Substitutions in a nanobody designed against an IrrE N-terminal-like domain

Target, an IrrE N-terminal-like domain-containing protein from Varibaculum: MIYPDWWEESPPSLESLTAWCEKHQVDLFMDVEMPGDWQGIYIDDLRAIYINRRTPASWLVPVLAHETFHAVARHDGHQAAPVEARIDEAVAQEIIDPEEYRFWETQYGWSTGGIASALNLPRWTVEAYRRKLAQTHPVTL

Starting nanobody: QVQLVESGGGLVQVGGSLRLSCVVSGSVPPDFLPGWYRQAPGKRREMVADILHGDLILYAGSVKGRFTISRDNAKKTSYLQMNNVKPEDTGVYYCRLPYSDKYWGQGTQVTVSS

In silico complex, binder last:
């Protein structure tokens, strides 16, 4: 899997991801009316990331970070589930603080929704984080 | 070689209407996928309306319900119908196609006045 260079440098922020887009000549549009519950999309033949205007402000970083993986890899269209899952895991690994996760897991246990709400993050970030934990601790999970 | 020529800009009163045209010449991709963008002085270029993958139409939240993108594939022309215009719609309007959108033309100025 190809990683964006922001992955190795520091935890991402809206500012750093916006600068990344400019550096790599990827257009970023955040006031877009999109169908359904879509959060964001990358379109390679336009070199553009579109973020749904309804995406909560607190979710902008994980959503934008996800799309930069598609941009660096020059993905053309929807990727297969294993590819999407690996991107989600990489993003979750950078976004979720392990100690904060453990605290909320103690409070909500098996409730992915509860933990995601407490972290103020999309459910898919917590789902991906938990998948990564299961890969590294198969006996204790 | 692909050329994009925008036209139809000008002065329009608040609440009025204006129709922009974009004529594409040269070798056009089989999927004619025009988009409309605008830029006000000192601001980033913003998306106004895009047609993606031939059937998905996206609008900026600021223009949805007021602007309509359409195309005539036989004439290689994209249209942006601007209704109920507001002062914030003032700017230079550009069209683009995939792969050629990195070469922005001169655009067409739209100025909304009271």
């Amino acid at each position: 899997m190809i990683y964006p260079d922001w992955w190795e440098e520091s935890p991402p922020s809206l500012e750093s991801l916006t600068a990344w887009c400019e550096k790599h000549q990827v257009d970023l549009f955040m006031d877009v009316e999109m169908p359904g519950d879509w959060q964001g999309i990358y379109i390679d033949d336009l070199r553009a990331i579109y973020i749904n205007r309804r995406t909560p402000a607190s979710w902008l970083v994980p959503v934008l970070a996800h799309e930069t993986f598609h941009a660096v890899a020059r993905h053309d269209g929807h990727q297969a589930a294993p590819v999407e899952a690996r991107i989600d895991e990489a993003v979750a690994q950078e976004i979720i603080d392990p100690e904060e996760y453990r605290f909320w897991e103690t409070q909500y246990g098996w409730s992915t929704g509860g933990i995601a709400s407490a972290l103020n993050l999309p459910r898919w970030t917590v789902e991906a984080y938990r998948r990564k934990l299961a890969q590294t601790h198969p006996v204790t999970l | 070689q692909v050329q994009l020529v925008e036209s139809g800009g000008g002065l329009v009163q608040v609440g009025g209407s204006l129709r922009l045209s974009c004529v594409v010449s040269g070798s056009v991709p089989p999927d004619f996928l025009p988009g409309w963008y605008r830029q006000a002085p000192g601001k980033r270029r913003e998306m106004v309306a895009d047609i993606l993958h031939g059937d998905l139409i996206l609008y900026a939240g600021s223009v949805k319900g007021r602007f309509t993108i359409s195309r005539d594939n036989a004439k290689k022309t994209s249209y942006l119908q601007m209704n109920n215009v507001k002062p914030e719609d003032t700017g230079v309007y550009y069209c683009r196609l995939p792969y050629s959108d990195k070469y922005w033309g001169q655009g067409t100025q739209v100025t909304v006045s009271s």

The target site combines strand residues (Asp27, Phe29, Ile43, Tyr50), a loop from Asp31 to Pro35, and helical Asp45 and Leu46. The nanobody meets it with framework residues and its CDR2 and CDR3 loops. Numbering is sequential along each chain, without an antibody scheme.

All structures and outcomes here are computed predictions, not laboratory measurements. Each variant alters the nanobody and is compared with the parent sequence, the best design up to that point.

1. What is the effect of changing leucine 58 to arginine, tyrosine 59 to arginine and proline 98 to histidine? Result: Predicted binding is greatly reduced. In the parent, CDR2 Leu58 rests against target Val32, Met34 and Tyr50, Tyr59 pairs its backbone with target Glu33, and CDR3 Pro98 meets target Asp45 and Leu46. The variant has no reliable placement; a charge in Leu58's hydrophobic setting is one possible cause.

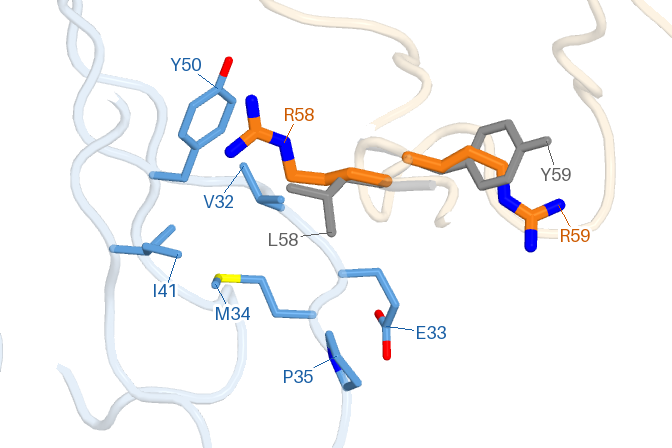
Leucine 58 and tyrosine 59 to arginine, overlaid on the parent pose, with old side chains gray, new ones orange and target residues, including Val32, Glu33, Met34 and Tyr50, blue. Each close-up shows one of several predicted models, with close polar atoms joined by dashes; some don't hold up in repeat predictions, and the text doesn't count them.

2. What about tyrosine 59 to arginine alone? Result: The predicted effect is strongly negative, and the pose is uncertain. This substitution suffices to upset the model, though the parent's contacts do not explain why: arginine could make the same backbone hydrogen bond to target Glu33.

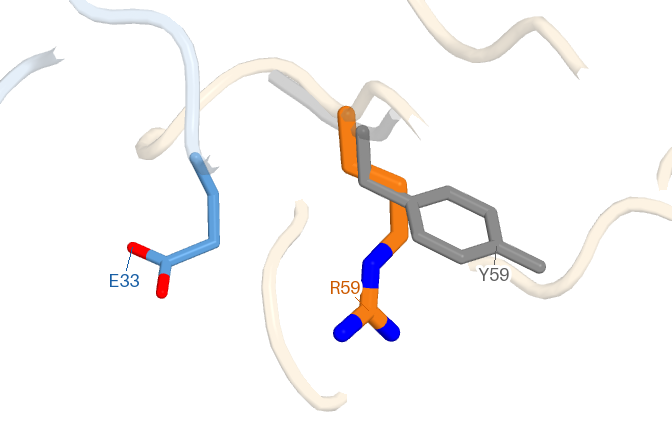
Tyrosine 59 to arginine, beside target Glu33.

3. How does the design respond to leucine 52 to isoleucine, proline 98 to glycine and aspartate 101 to glutamate? Result: Predicted binding is improved, and this becomes the parent sequence. Ile52 keeps the hydrophobic contact with target Ile43, Gly98 only grazes target Leu46, and position 101 still has no steady partner. Nanobody Lys102 gains a salt bridge to target Asp27, lies against Leu46 and hydrogen-bonds to its backbone. Glycine may let CDR3 settle differently, but no substitution is tested separately.

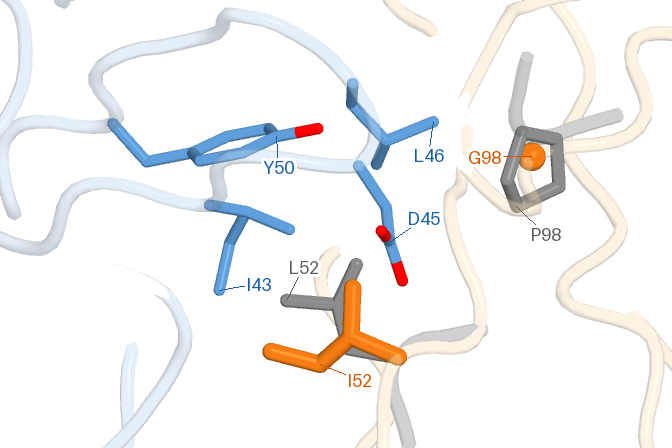
Leucine 52 to isoleucine and proline 98 to glycine, near target Ile43, Asp45 and Leu46.

4. What follows from aspartate 50 to valine, leucine 56 to methionine and glutamate 101 to asparagine? Result: Predicted affinity decreases. In CDR2, Val50 touches target Tyr50 but cannot hydrogen-bond to it as aspartate does, and Met56 keeps target Trp38 while losing Pro35. Asn101 brushes target Leu46 and Arg47. Nanobody Lys102 loses its contacts, and new backbone bonds to target Asp45 and Leu46 apparently do not compensate.

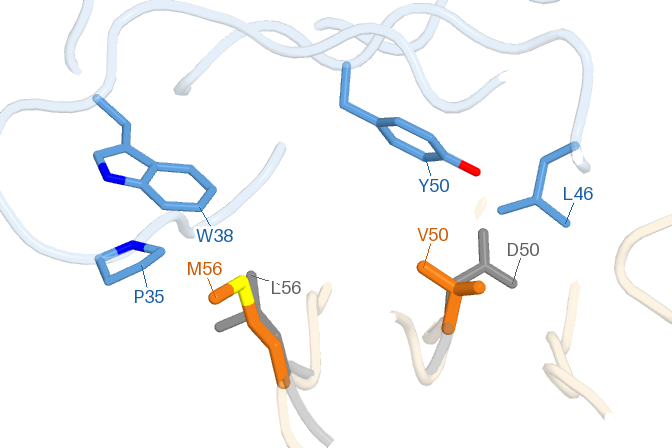
Aspartate 50 to valine and leucine 56 to methionine, with target Pro35, Trp38 and Tyr50.

5. How do isoleucine 52 to proline, leucine 58 to isoleucine and tyrosine 99 to proline fare? Result: The calculation strongly disfavors them and finds no dependable pose. The parent residues touch target Ile43, Tyr50 and, lightly, Asp45, respectively. Prolines restrict the backbone and might distort CDR2 and CDR3.

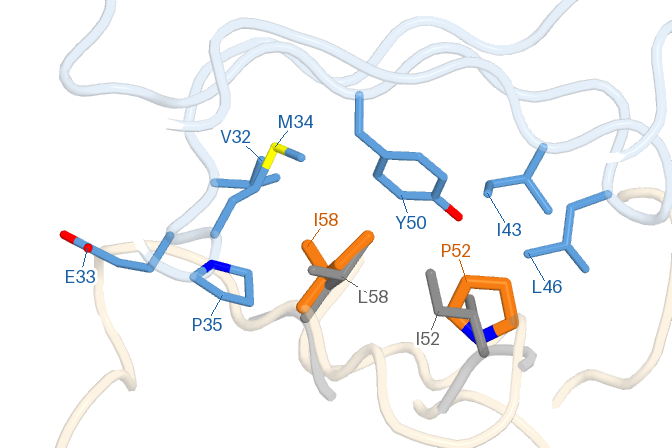
Isoleucine 52 to proline and leucine 58 to isoleucine, near target Ile43 and Tyr50.

6. What does leucine 56 to valine do? Result: It is predicted to be beneficial and joins the parent sequence. Valine still reaches target Pro35 and Trp38. Nanobody Leu33 now meets target Leu46 and nanobody Asp50 lies against target Tyr50, although nanobody Ser62 loses its bond to target Asp31. The shorter side chain may allow a snugger fit.

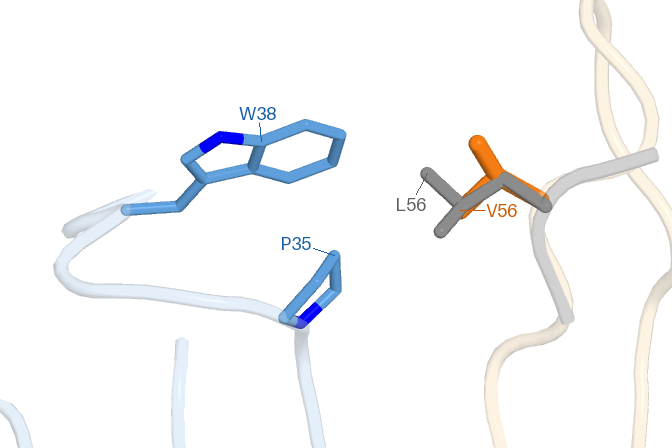
Leucine 56 to valine, beside target Pro35 and Trp38.

7. What happens with leucine 33 to serine, leucine 58 to serine and arginine 96 to leucine? Result: Predicted affinity decreases sharply, with no trustworthy arrangement. In the parent, CDR1 Leu33 and CDR3 Arg96 lean on target Leu46, while Leu58 covers target Met34 and Tyr50. Small polar serines would probably leave both hydrophobic patches poorly covered.

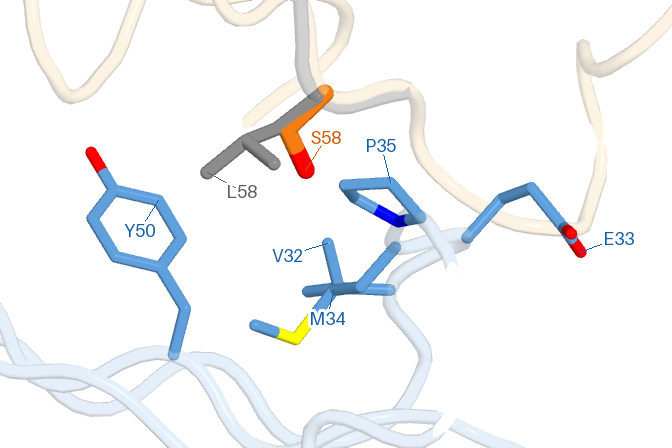
Leucine 58 to serine, overlaid on the parent pose near target Met34 and Tyr50.

8. How does glutamate 101 to glycine affect the design? Result: Predicted binding is essentially unchanged, and the parent keeps Glu101. Glutamate has no steady target contact, whereas glycine forms a backbone hydrogen bond with target Asp45. An added bond need not bring a predicted gain.

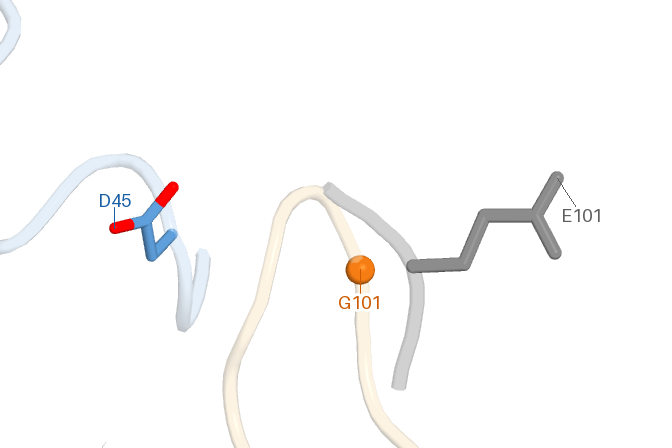
Glutamate 101 to glycine, beside target Asp45.

9. What comes of isoleucine 57 to leucine, tyrosine 99 to aspartate and serine 100 to glycine? Result: The predicted effect is positive, and all three enter the parent sequence. Leu57 skims target Pro35 as well as Glu33, and Asp99, like tyrosine, only grazes target Asp45. Gly100 turns serine's faint contact into a backbone hydrogen bond with Asp45. Glycine's flexibility may help, but the credit cannot be divided.

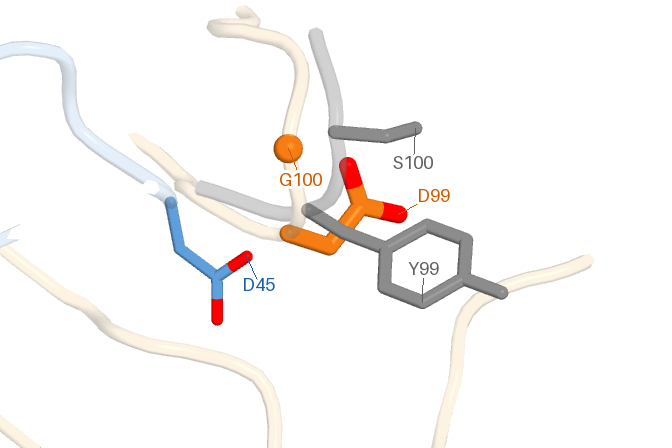
Tyrosine 99 to aspartate and serine 100 to glycine, near target Asp45.

10. What is the effect of leucine 57 to serine, arginine 96 to glycine and glycine 98 to threonine? Result: They are predicted to be highly deleterious, and the placement is unresolved. The parent's Leu57 and Gly98 touch the target only lightly, but Arg96 rests on target Leu46. Removing that long side chain or restricting the loop at position 98 could be responsible.

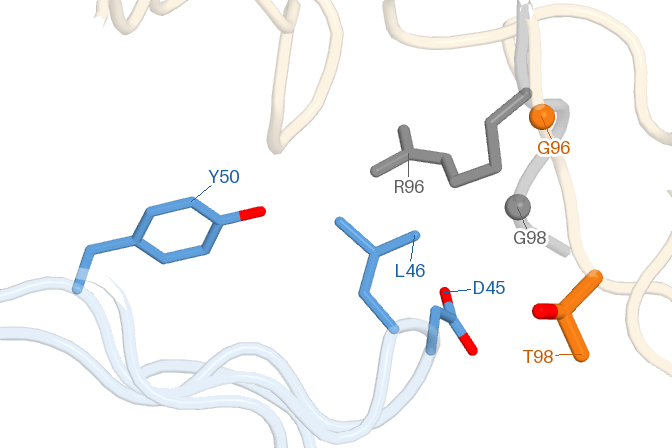
Arginine 96 to glycine and glycine 98 to threonine, overlaid on the parent pose near target Asp45 and Leu46.

11. How do leucine 58 to methionine, tyrosine 59 to tryptophan and glutamate 101 to asparagine compare with the parent? Result: Predicted binding is greatly reduced. Met58 keeps target Met34 and Tyr50 and adds Val32, Trp59 retains the backbone bond to target Glu33 and also lies against it, and Asn101 still skims target Asp45. The local contacts thus explain little. The cost may lie at target Leu46, which loses nanobody Leu33 and Lys102.

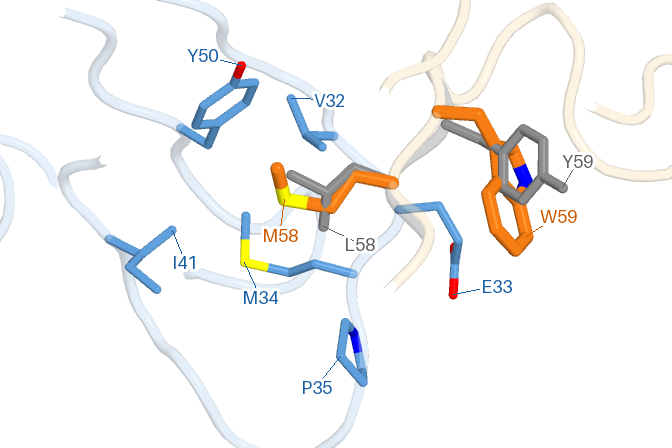
Leucine 58 to methionine and tyrosine 59 to tryptophan, with target Val32, Glu33, Met34 and Tyr50.

12. What happens with leucine 57 to phenylalanine, leucine 58 to lysine and glycine 100 to arginine? Result: The predicted effect is strongly negative, leaving the pose in doubt. Phenylalanine adds bulk near target Glu33 and Pro35, and lysine brings charge to Leu58's seat on target Met34 and Tyr50. Arginine may also hinder the backbone approach that Gly100 makes to target Asp45.

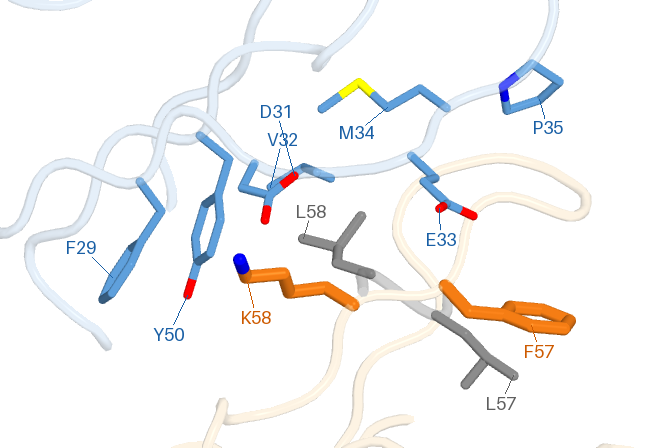
Leucine 57 to phenylalanine and leucine 58 to lysine, near target Met34, Pro35 and Tyr50.

13. What follows from leucine 58 to tryptophan, tyrosine 59 to lysine and lysine 102 to arginine? Result: Predicted affinity decreases greatly. The nanobody shifts: Trp58 leaves target Met34 and Tyr50 and takes over the backbone bond to Glu33, while Lys59 forms a salt bridge with target Asp31. Arg102 gives up target Asp27 and Leu46, merely brushing Asp44 and Asp45. The hydrogen bond to target Tyr50 also goes, and nanobody Glu46 nears the like-charged target Asp31, probably adding repulsion.

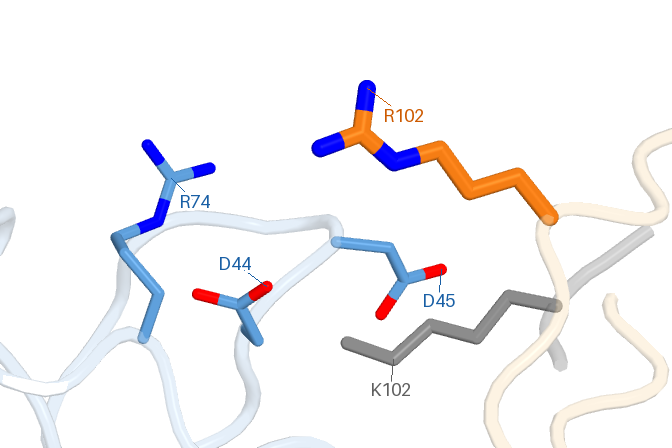
Lysine 102 to arginine, with the parent overlaid on the new pose near target Asp44, Asp45 and Arg74.

14. How does the design respond to isoleucine 52 to glycine, leucine 58 to aspartate and tyrosine 59 to histidine? Result: The variant is strongly disfavored by the calculation, which cannot place it reliably. Glycine removes the side chain touching target Ile43, and aspartate would put a charge against target Met34 and Tyr50. Histidine's effect on the backbone pairing with target Glu33 is unknown.

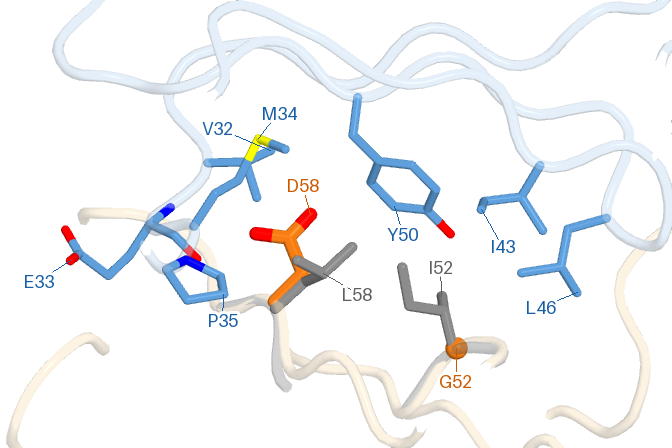
Isoleucine 52 to glycine and leucine 58 to aspartate, overlaid on the parent pose near target Met34, Ile43 and Tyr50.

15. What does aspartate 50 to leucine do? Result: Predicted binding is reduced. Leucine contacts target Leu46 and Tyr50 but forfeits aspartate's hydrogen bond, and nanobody Tyr37 bonds to Tyr50 instead. Nanobody Leu58 loses target Tyr50, and Lys102 loses target Leu46. As with valine in variant 4, a hydrophobic side chain seems a poor exchange for this polar partner.

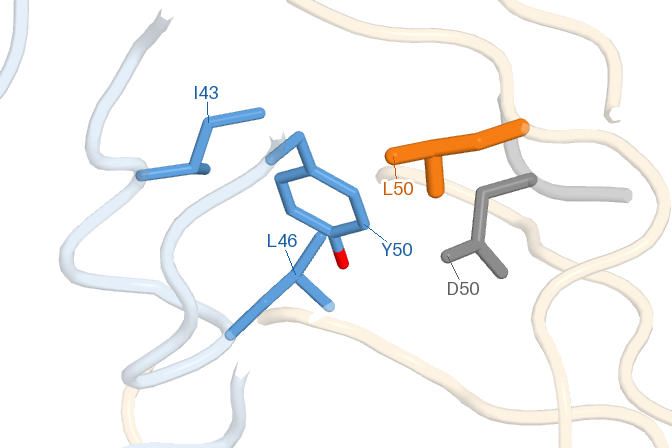
Aspartate 50 to leucine, with target Ile43, Leu46 and Tyr50.

16. What comes of aspartate 50 to alanine, leucine 58 to isoleucine and tyrosine 59 to aspartate? Result: The combination is predicted to be highly deleterious, and no credible pose emerges. Alanine cannot hydrogen-bond to target Tyr50, isoleucine reshapes the side chain covering that ring, and Asp59 might repel target Glu33.

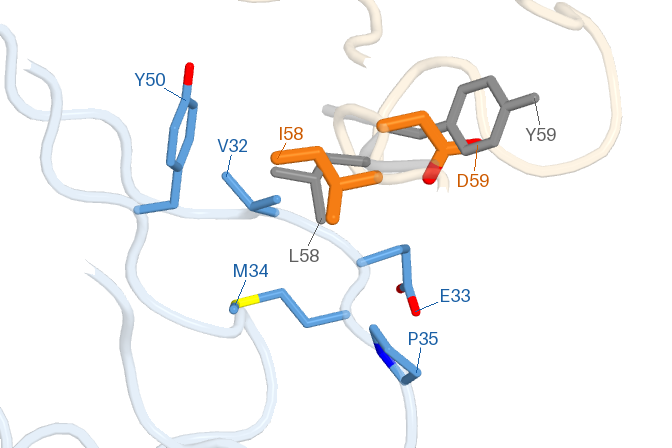
Leucine 58 to isoleucine and tyrosine 59 to aspartate, near target Glu33, Met34 and Tyr50.

17. How do aspartate 50 to threonine, glycine 98 to aspartate and glycine 100 to phenylalanine fare? Result: Predicted affinity decreases steeply, and the arrangement is uncertain. Threonine may not reproduce aspartate's bond to target Tyr50. Replacing both glycines adds negative charge and bulk beside target Asp45, which could disrupt the backbone bond from position 100.

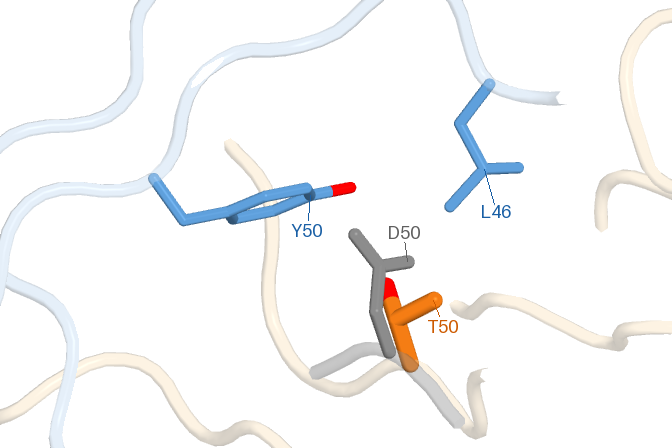
Aspartate 50 to threonine, near target Leu46 and Tyr50.

The best design is variant 9, which carries the substitutions of variants 3 and 6 as well as its own. Its modelled interface is confident, and its predicted binding is greatly improved over the start.

Final nanobody: QVQLVESGGGLVQVGGSLRLSCVVSGSVPPDFLPGWYRQAPGKRREMVADIIHGDVLLYAGSVKGRFTISRDNAKKTSYLQMNNVKPEDTGVYYCRLGDGEKYWGQGTQVTVSS

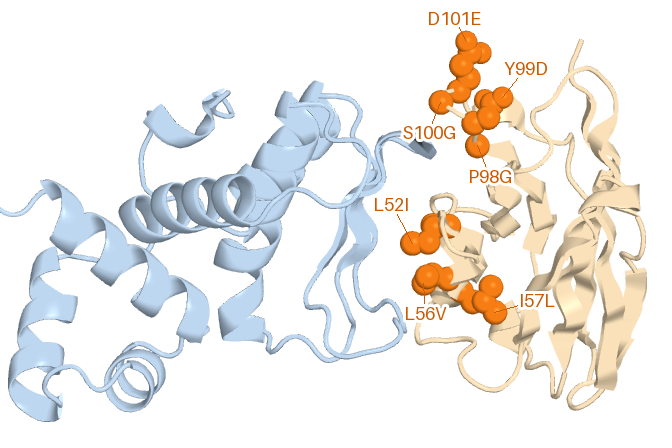
The final complex, with the target pale blue, the nanobody pale orange and side chains that differ from the start as orange spheres.

Against this target, the predictions favor surrounding target Tyr50 with a hydrogen-bonding Asp50 and hydrophobic Met47 and Leu58 from the nanobody. Nanobody Tyr37 and Met47 cover target Phe29, while the compact hydrophobic Ile52 and Val56 meet target Ile43 and Pro35. Nanobody Tyr59 and Gly61 pair backbones with target Glu33 and Asp31. At the other end, nanobody Leu33, Arg96 and Lys102 surround target Leu46, with the lysine's positive charge reaching target Asp27. Nanobody His53 and the Gly100 backbone hydrogen-bond to target Asp45, and the favored CDR3 also has glycine at 98, while position 101 tolerates some variation.

The predictions disfavor arginine at nanobody position 59, leucine at 50, and variants that pull Lys102 away from target Leu46. Every variant replacing Leu58 or Arg96 is also strongly disfavored, though always alongside other substitutions, so their individual importance remains an inference.